# Reading a nanobody interface on a bacterial peptidase

The target is a bacterial metallo-endopeptidase of the ImmA/IrrE family, or possibly one domain of it. The site is a patch of helices and adjoining loops, where aromatic side chains lie among charged ones.

Target sequence: MLYERLESLEKSTDFGLNKRPLGYGDFKRICKKYQIFVQEKPLLSELKGIFTWYGENPYICISSRLPERERTFIAFCELGHFFLHDRSNHFFTKMQDKWQLGEMEYHTRVFAQLAIVPTPDLIEIFNKRREARKPMNFRYLSELTELYHTTFQIMDSRLRIFYDYIFTRPDVLGHKESLLA

The starting binder is a nanobody: QVQLQQSGGGLVQAGGSLRLSCAASGRTFDIREMGWFRQAPGKEREFVGGINRRTGFITYADSVRGRFTISRDDAKATVYLQMNSLKPEDTAVYYCATLLVLQSGGDTEVTMIWGQGTQVTVSS

Predicted structure:
């Protein structure tokens, strides 16, 4: 369900979801294209971001108190609400399914992770490391967090999603002679 | 699974030394690398250094090279971070982490497990 919706978004939009790494500048460009009002404000410490509808107009507010890399992640989470949760679901879910809020936040975290670190990039990274016989290590992962302008926590979460993806698609990593070695 | 227990840390004056410990328990034979990270208030968590379990190869972040030393005690499944010539900018919460590799044959699945963190404060 979620991944089918994300694949549909990849095909139906042109801003590069899961095709190239997206950053805060891309977030602002996408919001301008879709006429989403964006504000950065010092929100209360427990509040990182807001997505809502003001009449017909979508609105995102991002806490200016967040570290830069976390701010980018939260920004794409809020943008995920716009693409994944339409207005009729918003009204329906608000009154009857309080426990579904956790699922909606999970969906937006997956959306944000795909935006920041695309699946094709990870395929290339793992294939190149395997071909060079260079294992993943903390130093290389640190270099990846710099390259993608993200955090170790986000990268760890992204890798778990990636492994779920390739586990069911054994041909994605090119030459798979040693899956079980 | 794997659990990490950290010890050490505390308050020390600039120029002083501290030693951090990280003991791994559980299915430790899957651990490929053990490492140290740190996070200062308002900043991103950064790599400090790590040791490959199979080869013993050690890497350090440039900011700590020559001042910090990683060592291990394989009998206790424990890794140490010896921190010398400490500076106020070394003040942070220090995290131990393990890098697990499952379904070998080229790092087909890579997972991180984090310790609880320990505060290191270096006063000027």
């Amino acid at each position: 369900m979620l991944y089918e919706r994300l694949e549909s978004l990849e095909k139906s939009t042109d801003f590069g979801l899961n095709k190239r790494p997206l950053g805060y500048g891309d977030f602002k460009r996408i919001c301008k294209k879709y006429q989403i009002f964006v504000q950065e404000k010092p929100l209360l410490s427990e509040l990182k971001g807001i997505f809502t509808w003001y009449g017909e107009n979508p609105y995102i507010c991002i806490s200016s108190r967040l570290p830069e890399r976390e701010r980018t992640f939260i920004a794409f989470c809020e943008l995920g609400h716009f693409f994944l949760h339409d207005r009729s679901n918003h009204f329906f879910t608000k009154m009857q399914d309080k426990w579904q809020l956790g699922e909606m936040e999970y969906h937006t975290r997956v959306f944000a992770q795909l935006a920041i670190v695309p699946t094709p990039d990870l395929i290339e990274i793992f294939n190149k490391r395997r071909e060079a016989r260079k294992p993943m290590n903390f130093r290389y992962l640190s270099e990846l967090t710099e390259l993608y302008h993200t955090t170790f926590q986000i990268m760890d979460s992204r890798l778990r999603i990636f492994y779920d993806y390739i586990f069911t698609r054994p041909d994605v990593l090119g030459h798979k002679e040693s899956l079980l070695a | 699974q794997v659990q990490l227990q950290q010890s050490g840390g505390g308050l020390v004056q600039a120029g002083g030394s501290l030693r951090l410990s990280c003991a791994a328990s559980g299915r430790t034979f899957d651990i490929r690398e053990m490492g140290w990270f740190r996070q200062a208030p308002g900043k991103e968590r950064e790599f400090v250094g790590g040791i490959n379990r199979r080869t013993g190869f050690i890497t350090y972040a440039d900011s700590v090279r020559g001042r910090f030393t990683i060592s291990r005690d394989d009998a206790k499944a424990t890794v140490y971070l010896q921190m010398n010539s400490l500076k106020p900018e070394d003040t942070a919460v220090y995290y131990c982490a393990t890098l697990l590799v499952l379904q070998s044959g080229g790092d087909t699945e890579v997972t991180m497990i984090w310790g609880q963190g320990t505060q290191v404060t270096v006063s000027s």

All structures and binding outcomes here are computed predictions rather than measurements. Numbering runs sequentially along each chain, not by an antibody scheme. Each variant is built on the best design so far, the baseline, and compared with it.

In the starting model, the nanobody's framework and its CDR1 and CDR3 loops gather around target Phe138, while CDR3 also reaches target Tyr163.

## Along CDR3

What does L99V+V110L do? Binder Leu99 rests against target Asn137, Phe138 and Leu141, while binder Val110 touches target Met136 and hydrogen-bonds through its backbone to Tyr163. The pair is predicted to be damaging, and the model cannot place the variant reliably. Shortening residue 99 may leave a gap, though either mutation could be responsible.

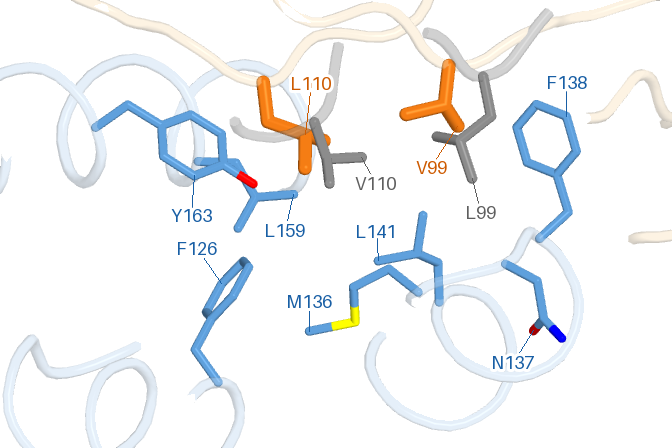
L99V+V110L is overlaid on the baseline pose near target Met136, Phe138 and Tyr163, with old side chains gray, new ones orange and target residues blue. Each close-up shows one of several predicted models, with close polar atoms joined by dashes; the text follows the consensus of the predictions, so the two can differ.

What about D107L, at a CDR3 aspartate with no steady target contact? This variant is far superior by the score and becomes the baseline. Leu107 lies against target Ile166 and Phe167, probably covering a greasy patch that suits a carboxylate poorly. Binder Arg32 and Thr108 also gain contact with target Ala181.

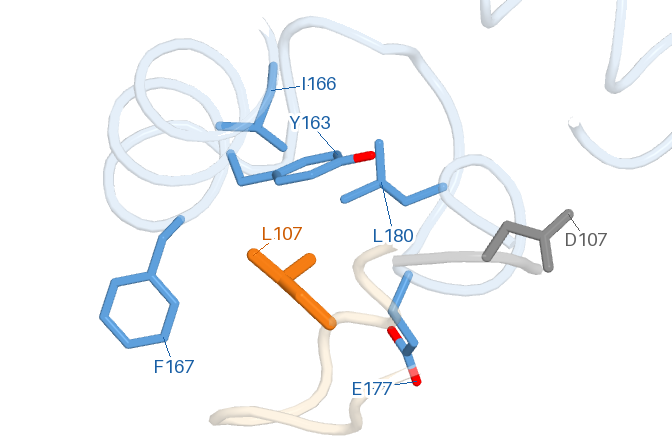
D107L is shown near target Ile166 and Phe167, with the old binder laid onto the new pose.

## Around target Phe138

How does R32S+L99Y fare? In CDR1, Arg32 hydrogen-bonds to the backbone of target Ala181, while binder Leu99 sits against target Asn137, Phe138 and Leu141. The result is far inferior by the score, with no dependable pose. Tyrosine may crowd the space that leucine fills, and losing the arginine's bond could add to the cost.

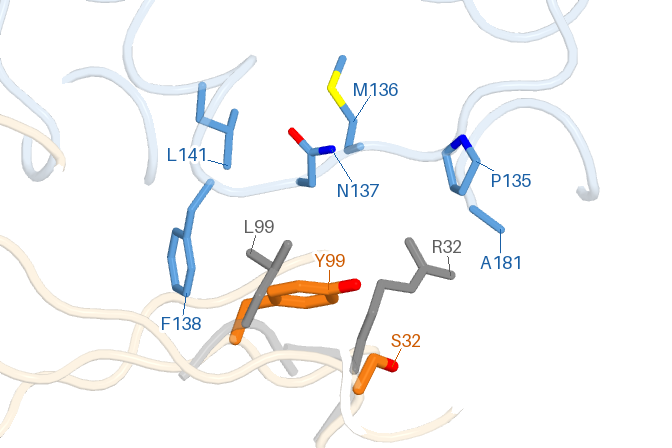
R32S+L99Y is overlaid on the baseline pose near target Phe138, Leu141 and Ala181.

What follows from A97F+T108K in CDR3, where Ala97 touches target Phe138 and Thr108 touches target Ala181? The mutations are predicted to be severely damaging. No convincing complex emerges, perhaps because a phenyl ring cannot fit where a methyl group already meets the target. The lysine's share is unknown.

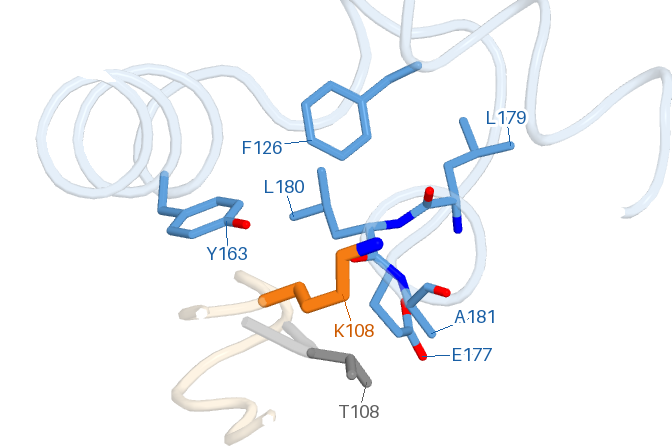
T108K is overlaid on the baseline pose near target Leu179 and Ala181.

What happens with E33L alone? Glu33, in CDR1, lies against target Asn137 and Phe138 and hydrogen-bonds to the latter's backbone. The variant is far inferior by the score, and its placement is uncertain. Leucine's side chain cannot accept a hydrogen bond, which suggests that this polar link helps locate the binder.

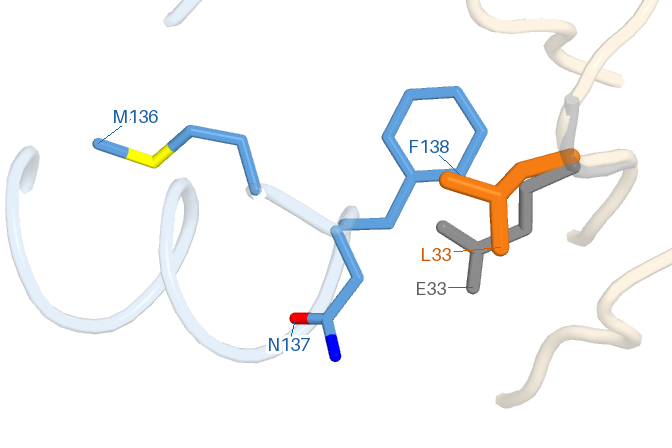
E33L is overlaid on the baseline pose beside target Asn137 and Phe138.

How do two binder glycines respond to G35I+G106D? Gly35 in CDR1 grazes target Phe138, and Gly106 in CDR3 has no lasting contact. The prediction is one of heavy damage, without a trustworthy pose. Isoleucine may take room that the target's ring needs, although replacing either glycine could also strain the backbone.

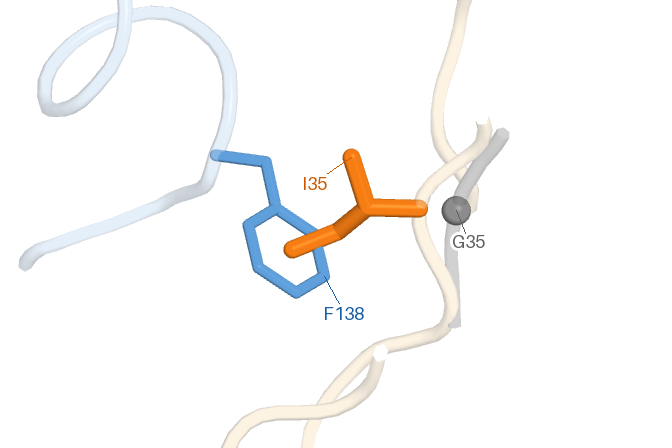
G35I is overlaid on the baseline pose beside target Phe138.

And G35M+L99F, which changes both the glycine skimming target Phe138 and the leucine pressed against it? This pair is predicted to be strongly damaging too. The model finds no reliable arrangement, plausibly because the added bulk overfills the space around that ring.

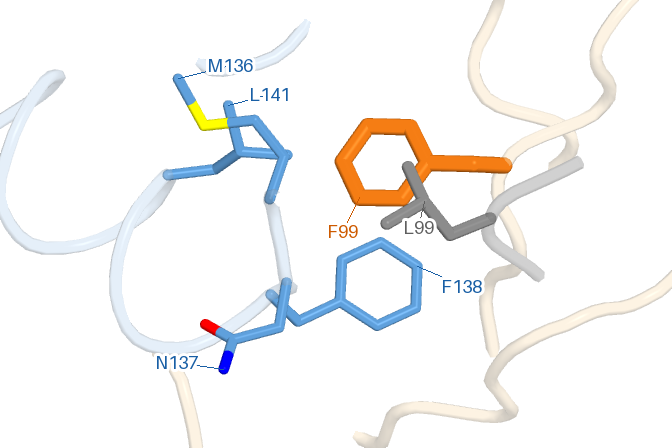
L99F is overlaid on the baseline pose near target Asn137, Phe138 and Leu141.

What comes of E33R+S104Y? Binder Glu33 holds the backbone of target Phe138, while Ser104 in CDR3 only brushes target Phe167. The variant is inferior by the score, and it docks differently. Arg33 now forms a salt bridge with target Asp164, bonds to the backbone of Arg160 and leans on Tyr163 and Phe167, while binder Tyr104 finds no steady partner. As with E33L, losing the glutamate's hydrogen bond may unseat the original pose.

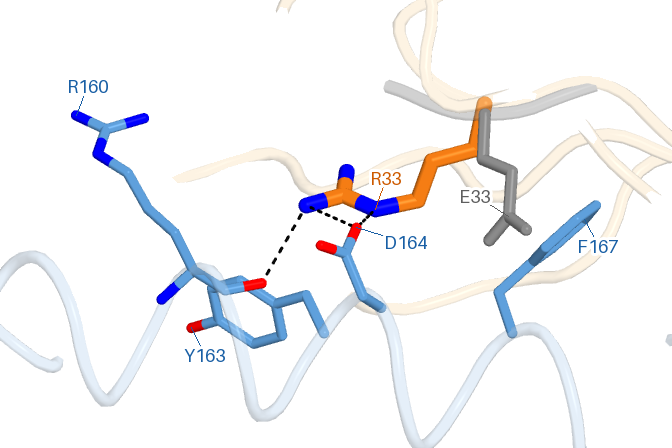
E33R is shown with target Arg160, Tyr163, Asp164 and Phe167, the old binder laid onto the new pose.

Where does A97Y+G106H lead, given that binder Ala97 meets target Phe138 and binder Gly106 makes no stable contact? It is far inferior by the score, and the complex is left uncertain. The echo of A97F points toward crowding at position 97, though neither ring is tested alone.

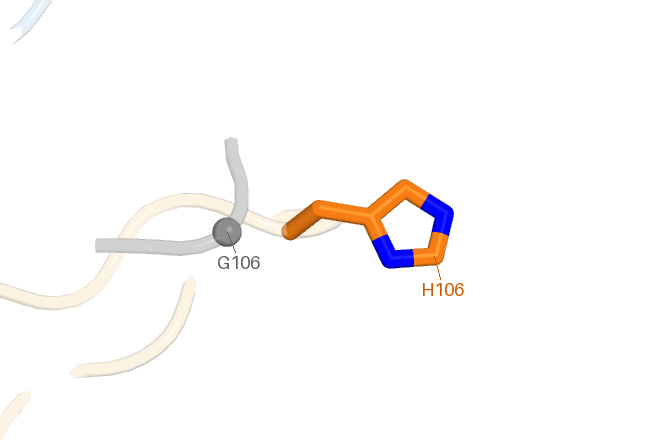
G106H is overlaid on the baseline pose, with no target residue near enough to draw.

## Between target Pro135 and Tyr163

What is the effect of V110Y+T111F in CDR3? Val110 contacts target Met136 and Tyr163, and binder Thr111 hydrogen-bonds to target Asp156 and Arg160. The pair is predicted to be advantageous and joins D107L in the baseline.

Tyr110 keeps the valine's contacts, reaches target Phe126 and adds a hydrogen bond to the backbone of Met136. Phe111 trades the threonine's bonds for packing against target Arg160 and Tyr163. Elsewhere, binder Glu44 bonds to the backbone of target Arg69, and the contacts with target Ala181 disappear. The rings probably bury more surface, but the credit cannot be divided.

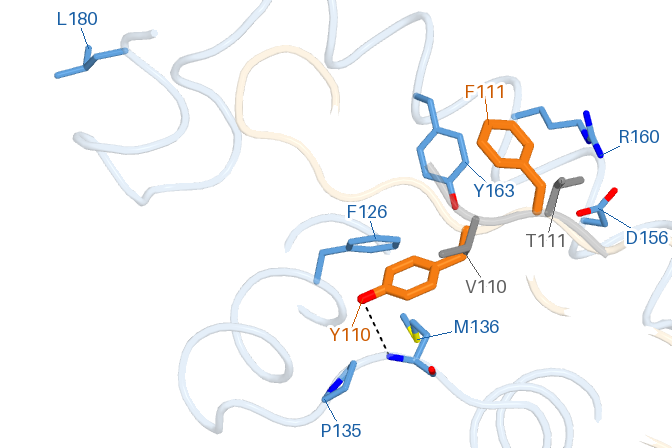
V110Y+T111F is shown among target Phe126, Met136, Arg160 and Tyr163.

What does R32Y+E109F bring? Binder Arg32 now only skims target Pro135, and Glu109 in CDR3 lies against target Tyr163. The variant is superior by the score, so both mutations carry forward. Tyr32 settles against target Pro135 and Asn137, Phe109 stays on target Tyr163, and binder Tyr110 gains contact with Pro135. Aromatic faces likely suit the target's proline and tyrosine rings better than charged side chains do.

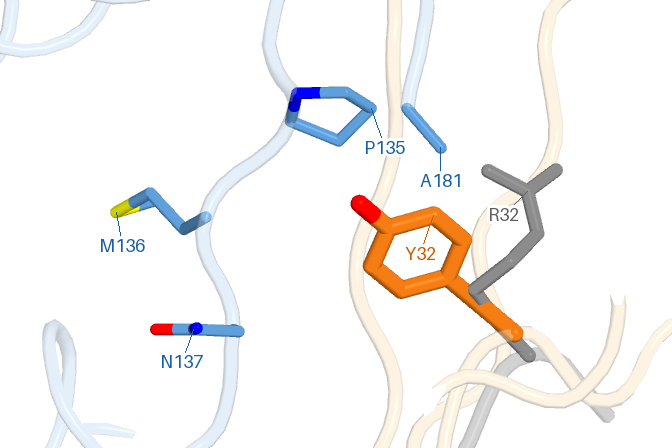
R32Y is shown beside target Pro135, Met136 and Asn137.

How does G106A+Y110N compare? Binder Gly106 lightly touches target Lys176 and Glu177, while binder Tyr110 spans target Phe126, Pro135 and Met136. The change is predicted to be damaging. Asn110 retains only the backbone bond to target Tyr163. Ala106 meets target Ser178 and neighboring contacts shift, but these apparently do not make up for the missing tyrosine.

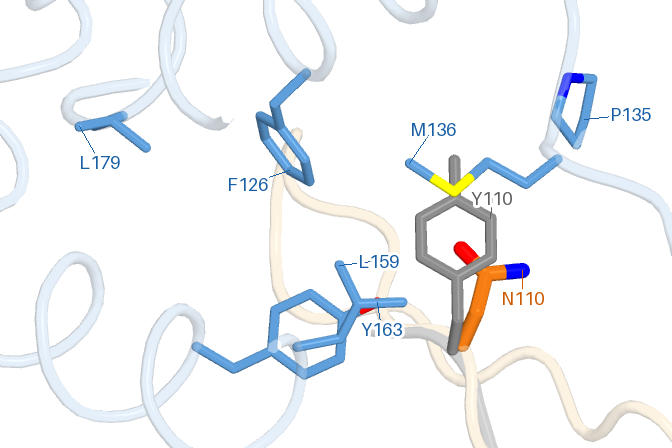
Y110N is shown with target Phe126, Pro135, Met136 and Tyr163.

## CDR2 and the length of CDR3

What about N52E+A97V, where Asn52 in CDR2 has no steady partner and binder Ala97 touches target Phe138? By the score, the variant is inferior. Val97 still meets Phe138 and Glu52 grazes target Asn137, but binder Glu33 loses its packing against Asn137, and binder Phe47 loses target Arg139 and Ser142. Even valine may be large enough to nudge the surfaces apart, though the new charge could also matter.

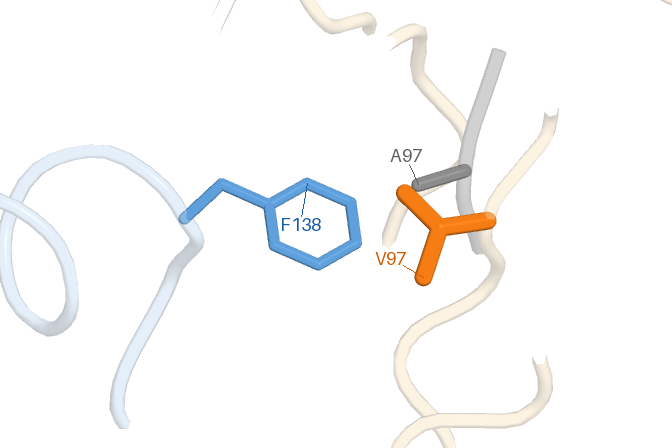
A97V is shown beside target Phe138.

What results from Q103S+F109W? Binder Gln103 rests on target Ser178 and hydrogen-bonds to the backbone of Leu179, while binder Phe109 meets target Tyr163. These mutations are predicted to be damaging. Trp109 keeps the same partner, whereas Ser103 makes no steady contact, so the likelier cause is that serine is too short to reach the target's tail.

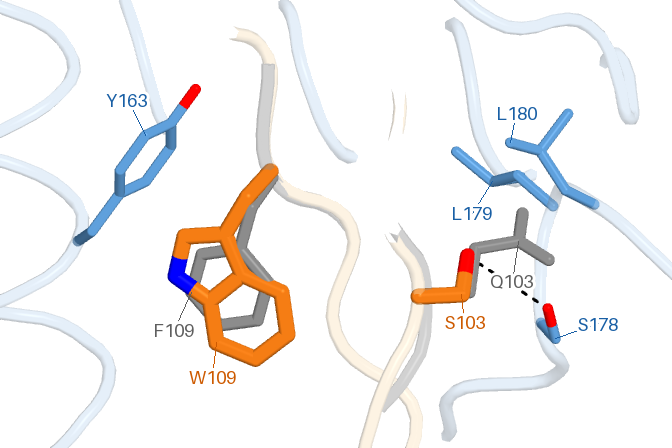
Q103S+F109W is shown near target Tyr163, Ser178 and Leu179.

And F109I+Y110R, which replaces the binder's ring on target Tyr163 and its ring across target Phe126, Pro135 and Met136? The variant is far inferior by the score. Ile109 touches target Phe126, Tyr163 and Phe167, and other CDR3 residues also reach Phe167. Arg110 keeps target Pro135 and the bond to Tyr163 but loses Phe126 and Met136. As with Y110N, new contacts elsewhere seem unable to replace the tyrosine's fit, although the isoleucine may contribute to the drop.

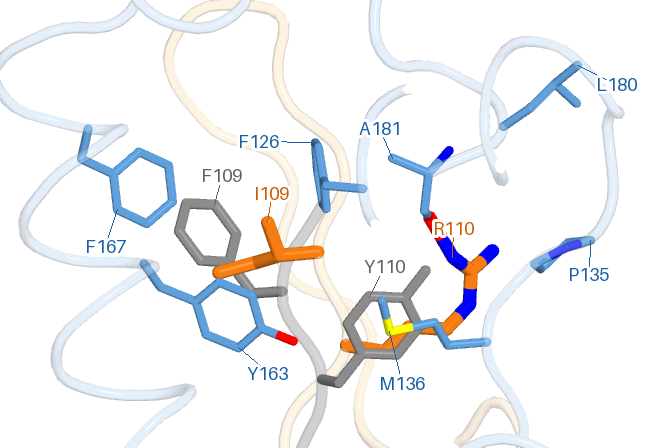
F109I+Y110R is shown among target Phe126, Met136, Tyr163 and Phe167.

## The whole interface

The best design carries R32Y+D107L+E109F+V110Y+T111F and is far superior to the start by the score.

Its sequence: QVQLQQSGGGLVQAGGSLRLSCAASGRTFDIYEMGWFRQAPGKEREFVGGINRRTGFITYADSVRGRFTISRDDAKATVYLQMNSLKPEDTAVYYCATLLVLQSGGLTFYFMIWGQGTQVTVSS

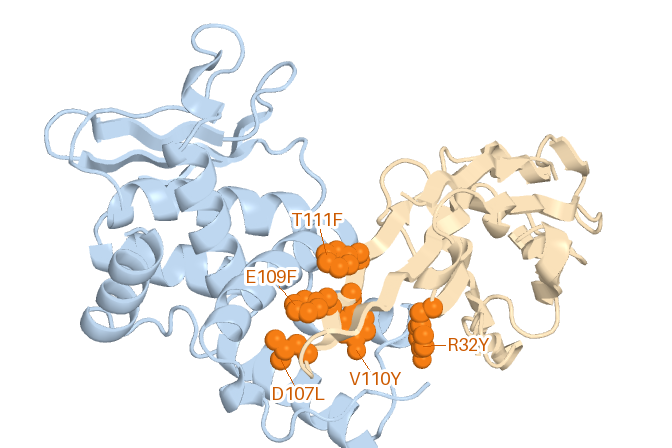
The final complex shows the target in pale blue and the binder in pale orange, with mutated side chains as orange spheres.

The predictions favor a close-fitting pocket around target Phe138, built from binder Phe37, Phe47, Leu99 and Met112, with small residues at 35 and 97. They also favor Glu33 for its hydrogen bond to the target backbone, and probably Gln103 for a similar bond at the target's tail.

Around that core, they favor aromatic binder side chains: tyrosines at 32 and 110 against the target's Pro135 loop, and phenylalanines at 109 and 111 against target Tyr163. Leucine over aspartate at binder position 107 is the one gain traced to a single mutation, although its initial contacts do not persist in the final model.

What they disfavor is replacing binder Glu33 and, judging from paired mutations, adding bulk at 35 or 97, resizing Leu99, shortening Gln103, or trading Tyr110 for a polar side chain with no ring.